# Side-chain swaps in a minibinder against the slr0064 THUMP domain

The binder covered a mixed surface on the THUMP domain of slr0064, a putative RNA methyltransferase from Synechocystis sp. A helical face offered aromatic, aliphatic and polar side chains, while an adjoining strand and loops offered backbone groups and charged residues. All structures and outcomes here were computed, and experiments might show different effects on binding.

Target sequence: LLYRINLWSRLIYRVLMPMATVKAFNAQDLYRSIKKIDWDEYFSPEQTLQINCTGKNPQLNHSHFTALQVKNAIVDQQRDRYQRRSSVDLEQPDIVINAHIHQNHCQLSLDS

Starting 70-residue binder: NAIRELKRIAKKYGKSGSEKDLQAAVRIFKENLGMGRRLERAVVSIILEMDDFERGKRFYRAYEKVRKAQ

Modelled complex:
């Protein structure tokens, strides 16, 4: 019991804030779906990103490529608006986005 | 130092998309496989800075091919 609490102490401080569930049949669909979200509601181009992808479907079967597509949709929106983009920081990101692929959907959440 | 050189090569490849620039990165992968997950994390960070989806995939698959050949 106590060792389970200790293992989860770091996870307890991470509150995943659900953002959206979007259609994600393939990489193109994922890109379009993510780009429709107004990312300015959540963070700015001056903040760094980490994107974690889990799960898969037949057309989105490689988590790093899924993460790349999610990142592209976000930073393309930023470029369209600001002519600059967030950089990625895998060590100390300002913002962590979790993207979970399940069937034909992508469940998005912020990790705060 | 090797990660700095890889980043420089990757920036050039990201703009060109050329096989020549990709093969320069492949050489770095082969010479530095001993770094293990540190090299993989660098490759992931690099592709997430690339703007072109297809070029990013091609870069990662080239690394994957070198890694699996060991």

From the binder's third helix, Arg41 and Glu49 made polar contacts, while Val44 and Leu48 packed against the target. Asp51, in the following loop, paired with two target arginines. In the fourth helix, Phe53, Lys57, Tyr60 and Arg61 gathered around target Phe65. Each trial swapped binder residues in the best design so far and was judged against it.

## Gln40 and Tyr49

With glutamine in place of Glu40 and tyrosine in place of Glu49, predicted affinity fell. Glu40 had only grazed target His64, but Glu49 had formed a salt bridge with target Arg85 and a hydrogen bond to the backbone of target Val88. Removing that carboxylate was a plausible cause, although the variant could not be placed reliably.

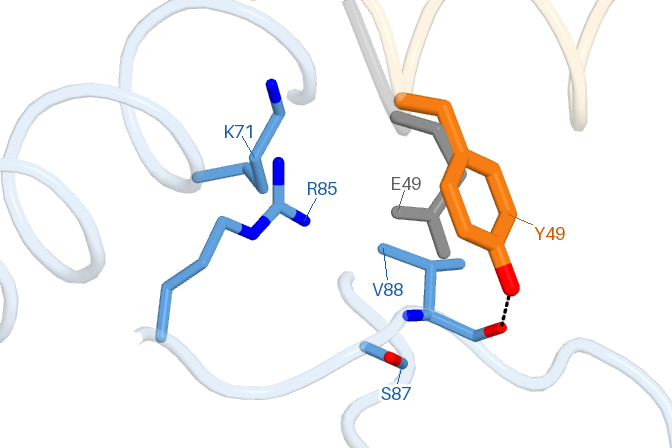
Tyrosine in place of Glu49 near target Arg85, Ser87 and Val88, with the old side chain gray, the new one orange and target residues blue. Only one of the repeated predictions is pictured each time, with dashes for its possible hydrogen bonds; the text goes by what most predictions agree on, which may be fewer bonds.

## Ile51 and Thr64

Isoleucine in place of Asp51 and threonine in place of Glu64 ranked far worse. Asp51 had formed salt bridges with target Arg79 and Arg85, and Glu64 a hydrogen bond with target His62. No dependable pose emerged, but isoleucine has no charge to offer the arginines, and threonine has less reach than glutamate.

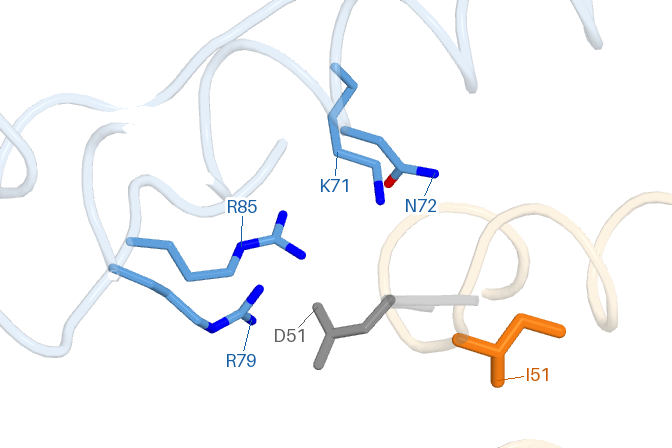
Isoleucine in place of Asp51, laid onto the earlier design's pose beside target Arg79 and Arg85.

## His41, Leu53 and Asn60

Histidine in place of Arg41, leucine in place of Phe53 and asparagine in place of Tyr60 made the modelled interaction much weaker. Arg41 had engaged target Glu91 and the Leu90 backbone, while both rings had rested against target Phe65. The swaps probably sacrificed charge pairing and packing together, though the new arrangement was uncertain.

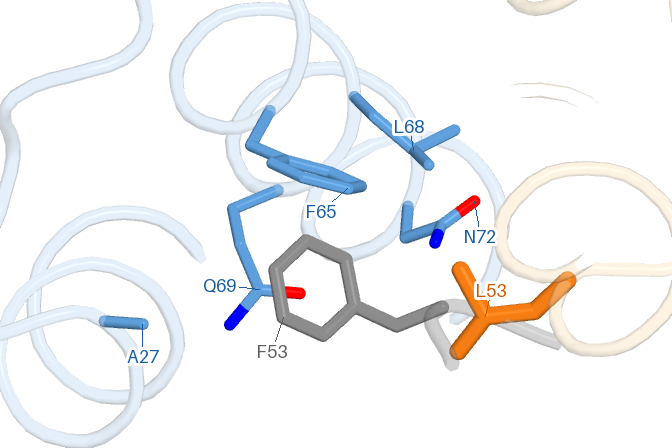
Leucine in place of Phe53, among target Ala27, Phe65, Leu68 and Gln69.

## Met53, Thr57 and Trp61

The calculation disfavored methionine in place of Phe53 combined with threonine in place of Lys57 and tryptophan in place of Arg61. All three original residues had touched target Phe65, so the fit around that ring may have suffered. There was no trustworthy pose to confirm this.

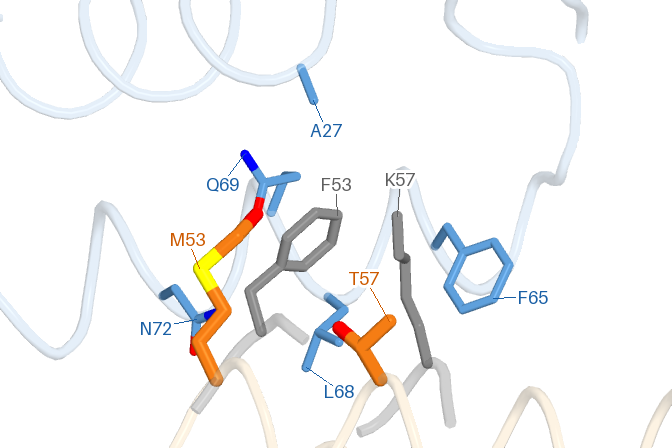
Methionine in place of Phe53 and threonine in place of Lys57, near target Phe65 and Leu68.

## Tyr51, Tyr53 and Leu57

Predicted affinity was far lower with tyrosine in place of both Asp51 and Phe53 and leucine in place of Lys57. These swaps removed the charge facing target Arg79 and Arg85 and altered two neighbors of target Phe65. The binder's placement became unclear, and no single swap could be blamed.

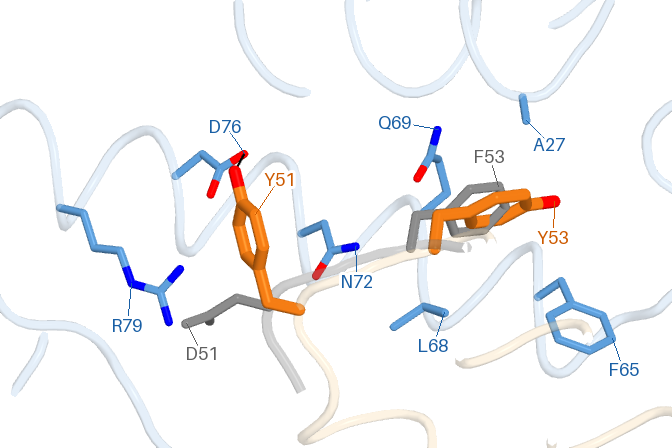
Tyrosines in place of Phe53 and Asp51, with target Phe65, Leu68, Asp76 and Arg79.

## Ala51

Alanine in place of Asp51, tried alone, ranked worse. Although the resulting pose was unreliable, a methyl group cannot reproduce salt bridges to target Arg79 and Arg85, which suggested that the aspartate's charge was useful.

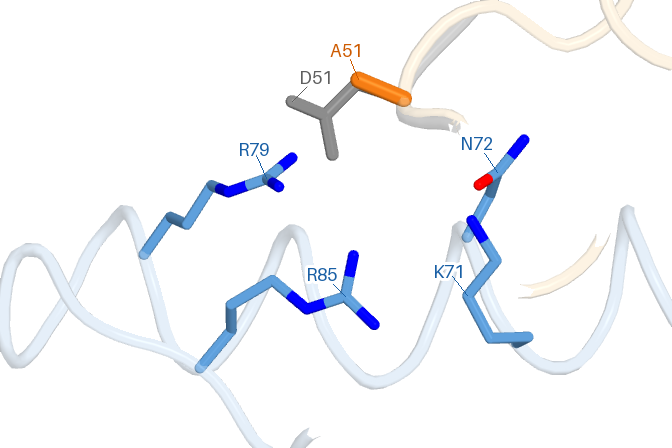
Alanine in place of Asp51, beside target Lys71, Asn72, Arg79 and Arg85.

## Gly10, His40 and Ser52

With glycine in place of Ala10, histidine in place of Glu40 and serine in place of Asp52, predicted affinity rose. Position 10 made no lasting target contact, and His40 brushed target His64 as the glutamate had. Ser52 kept a light touch on target Asn72 and added one on Leu68. Hydrogen bonds from binder Leu48 to target Arg85 and from binder Glu64 to target His62 disappeared, so the contacts did not explain the gain. All three swaps were carried forward.

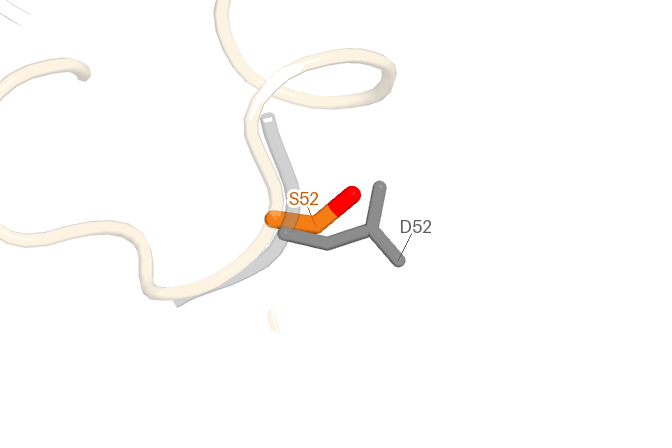
Serine in place of Asp52, with no target residue close enough to draw.

## Phe41, Gln51 and Tyr53

Phenylalanine in place of Arg41, glutamine in place of Asp51 and tyrosine in place of Phe53 were strongly disfavored by the calculation. The new contacts could not be established, but neutral side chains cannot sustain the former salt bridges to target Glu91, Arg79 and Arg85. The hydroxyl added at position 53 may also have fitted poorly.

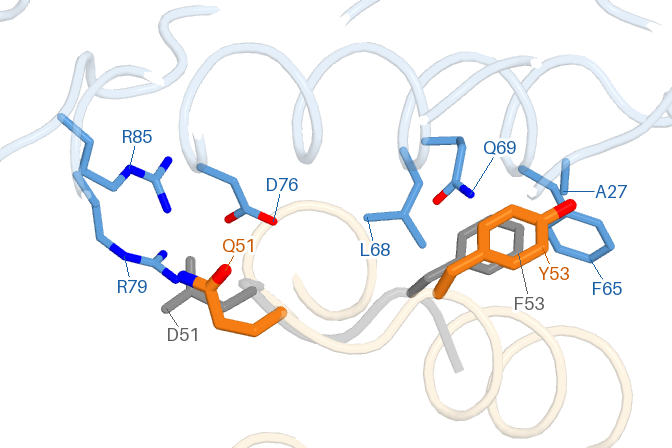
Tyrosine in place of Phe53 and glutamine in place of Asp51, with target Phe65, Leu68, Arg79 and Arg85.

## Ala48, Arg50 and Ala53

A trial of alanine in place of both Leu48 and Phe53, with arginine in place of Met50, ranked far worse. Leu48 had nestled against target Ala67, Leu68 and Val88, and Met50 had bonded to target Lys71 through its backbone. Trimming two large hydrophobic side chains probably cost buried surface, though the model settled on no clear pose.

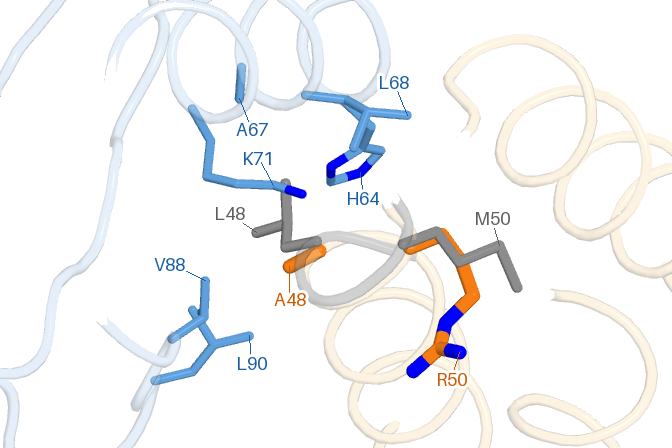
Alanine in place of Leu48 and arginine in place of Met50, near target Ala67, Leu68, Lys71 and Val88.

## Asp47, Gln49 and Trp56

Predicted affinity fell steeply with aspartate in place of Ile47, glutamine in place of Glu49 and tryptophan in place of Gly56. Ile47 and Gly56 had both skimmed target Leu68, where a charge or a bulky ring might be hard to accommodate. Glutamine also lacks the charge that had paired with target Arg85. With the pose in doubt, these remained possibilities.

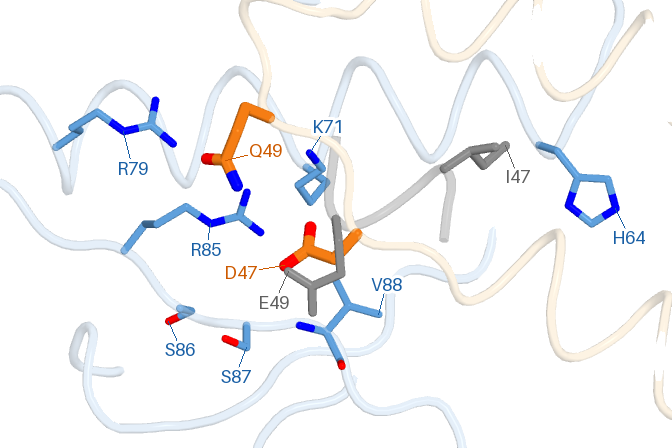
Glutamine in place of Glu49 and aspartate in place of Ile47, laid onto the earlier design's pose near target His64, Arg85 and Val88.

## Tyr50, Met57 and Gln60

The modelled interaction became far weaker with tyrosine in place of Met50, methionine in place of Lys57 and glutamine in place of Tyr60. Tyr60 had lain against target His64 and Phe65, the latter shared with binder Lys57. Losing the ring at position 60 may have contributed, but the variant's geometry was unresolved.

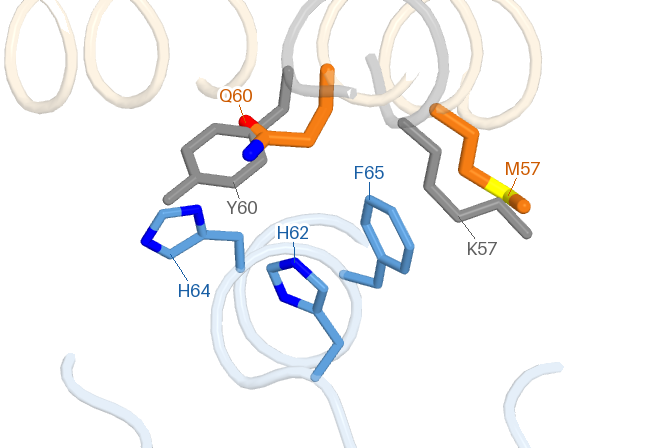
Glutamine in place of Tyr60 and methionine in place of Lys57, beside target His62, His64 and Phe65.

## Glu15 and Ala65

Glutamate in place of Lys15 and alanine in place of Lys65 ranked better. Neither binder position held a steady target contact before or after, and binder Val44 lost its packing against target Leu90. The contacts thus offered no explanation, although reduced positive charge may have suited a site bearing several basic residues. Both swaps were kept.

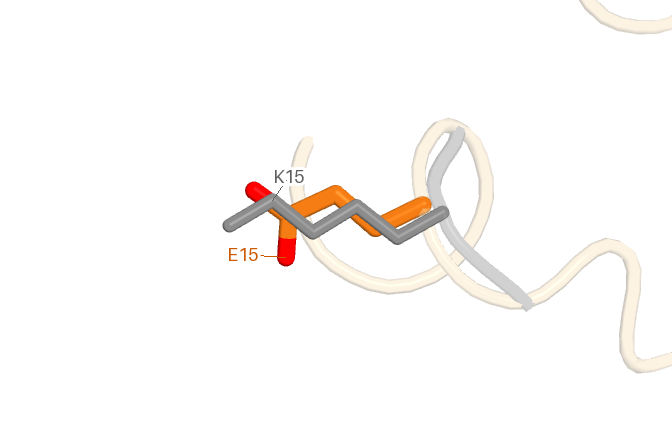
Glutamate in place of Lys15, with no target residue near enough to show.

## Leu3, Asn53 and Phe60

Leucine in place of Ile3, asparagine in place of Phe53 and phenylalanine in place of Tyr60 lowered predicted affinity. Position 3 stayed out of the interface, and Phe60 kept the tyrosine's packing partners. Asn53 formed hydrogen bonds to target Gln69 and Asn72 but gave up packing against Ala27, Phe65, Leu68 and Gln69. Those bonds may not have repaid the lost nonpolar contact, though several other interactions also shifted.

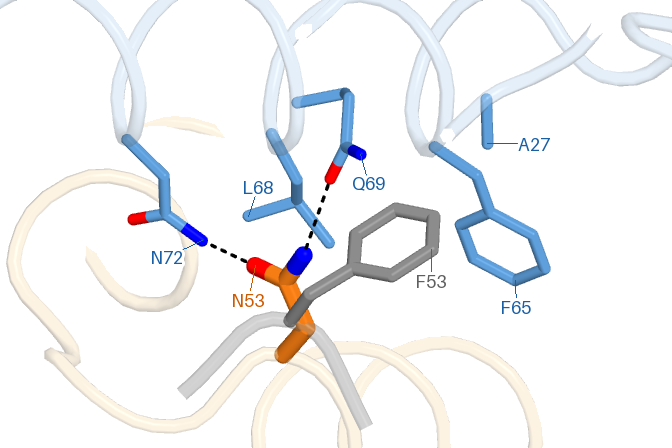
Asparagine in place of Phe53, among target Phe65, Leu68, Gln69 and Asn72.

## Tyr57

Tyrosine in place of Lys57 ranked far worse. The lysine had leaned on target Phe65, presumably through its flexible hydrocarbon chain. A rigid ring may have been too bulky for that space, although no credible pose was available to show a clash.

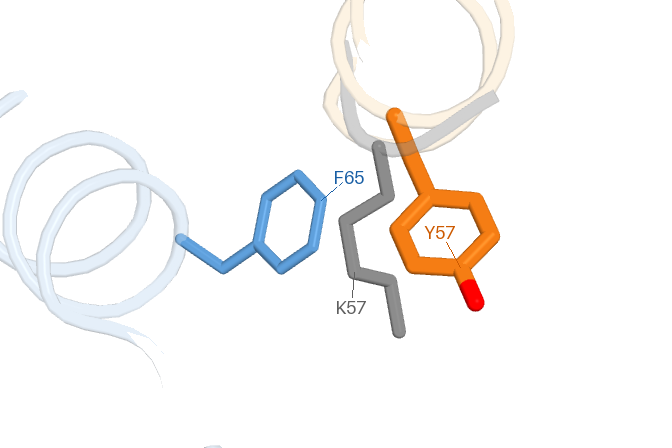
Tyrosine in place of Lys57, beside target Phe65.

## Glu47, Val53 and Thr57

With glutamate in place of Ile47, valine in place of Phe53 and threonine in place of Lys57, predicted affinity was much lower. The complex was poorly defined, but two shorter side chains would be expected to cover less of target Phe65, and an acid may have been unwelcome near target Leu68.

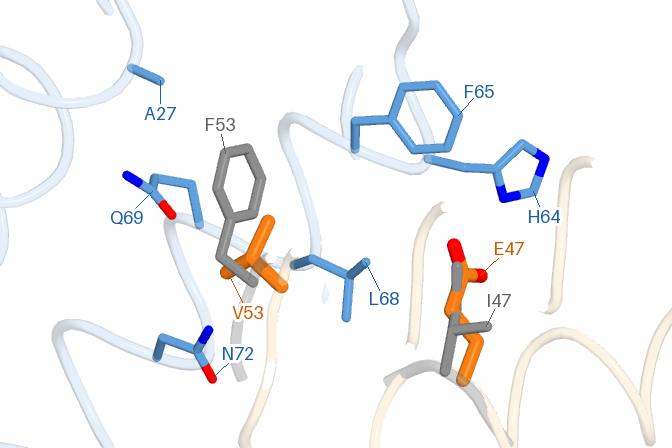
Valine in place of Phe53 and glutamate in place of Ile47, with target His64, Phe65 and Leu68.

## Lys40, Leu55 and Phe60

Lysine in place of His40, leucine in place of Arg55 and phenylalanine in place of Tyr60 weakened the modelled interaction. His40 had by then settled against target His64, and Lys40 did likewise. Position 55 had no persistent contact, and Phe60 still met target His62, His64 and Phe65. Binder Glu64 even regained its hydrogen bond to target His62, leaving the decline unexplained.

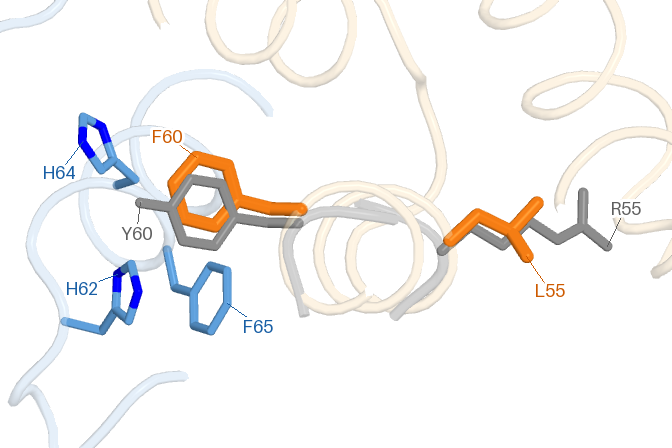
Phenylalanine in place of Tyr60 and leucine in place of Arg55, with target His62, His64 and Phe65.

## Gln61

Glutamine in place of Arg61 was disfavored by the calculation. Arginine had pressed against target Phe65, whereas glutamine scarcely reached it, and binder Phe53 also lost its packing against target Ala27. The longer side chain appeared to help hold this cluster together.

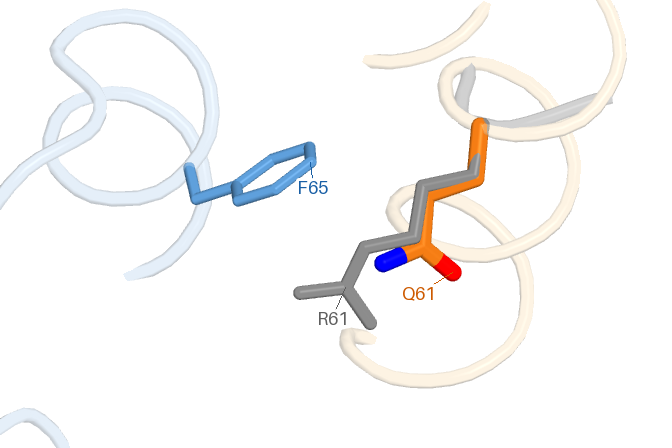
Glutamine in place of Arg61, beside target Phe65.

## Met47

Methionine in place of Ile47 raised predicted affinity greatly. Isoleucine had made only glancing contact with target His64 and Leu68, but methionine packed against both. Its longer, unbranched side chain probably filled space that isoleucine could not reach, outweighing the loss of packing between binder His40 and target His64. The swap was carried forward.

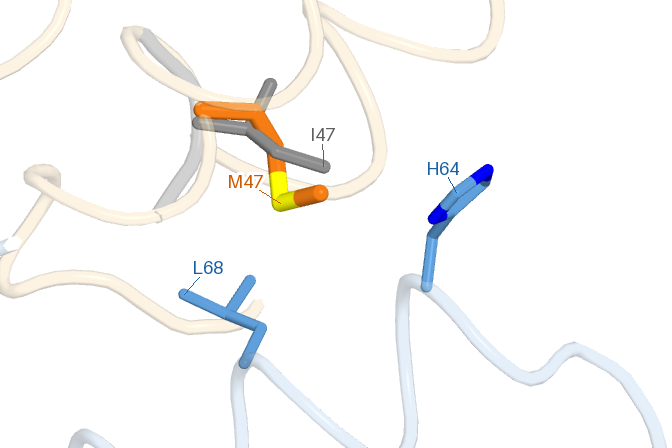
Methionine in place of Ile47, beside target His64 and Leu68.

## Ala53

Alanine in place of Phe53 ranked worse. Of the ring's target partners, alanine retained Leu68 but lost Ala27, Phe65 and Gln69. Binder Met47 gained contact with target Phe65, apparently too little to compensate.

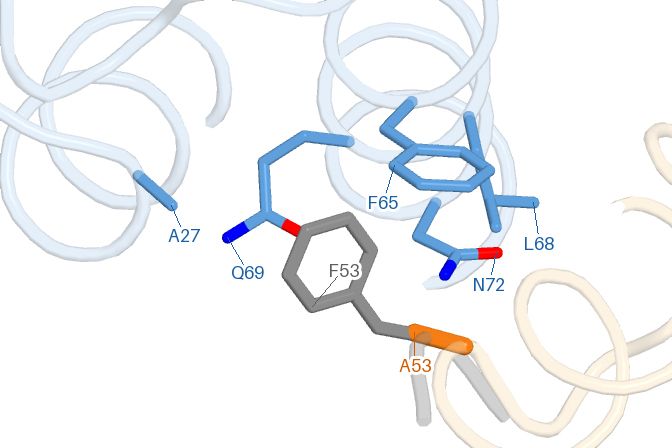
Alanine in place of Phe53, among target Ala27, Phe65, Leu68 and Gln69.

## The resulting design and the target's preferences

The best design overall carried Gly10, Glu15, His40, Met47, Ser52 and Ala65, and it ranked far better than the start.

Final sequence: NAIRELKRIGKKYGESGSEKDLQAAVRIFKENLGMGRRLHRAVVSIMLEMDSFERGKRFYRAYEAVRKAQ

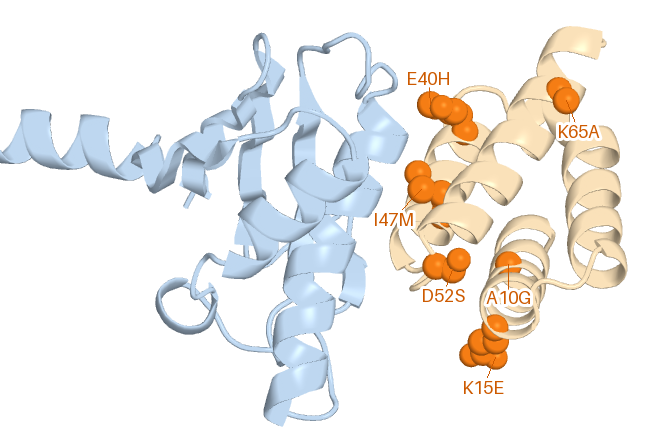
The final complex, with the target pale blue, the binder pale orange and side chains that differ from the start as orange spheres.

The predictions favored a binder that covered target His64, Phe65 and Leu68 closely. Single swaps supported a long, flexible hydrophobic residue at binder position 47, best met by methionine, along with the ring of Phe53 and the long chains of Lys57 and Arg61. Leucine at 48 and tyrosine at 60 extended this packing, although they were changed only alongside other residues.

Beside that patch, the predictions favored complementary charges, most clearly binder Asp51 facing target Arg79 and Arg85. Combined swaps also supported keeping binder Glu49 near target Arg85 and binder Arg41 near target Glu91. The calculations argued against neutralizing these residues, shrinking Phe53, shortening Arg61 or putting tyrosine at position 57 and, less directly, against an acid at position 47.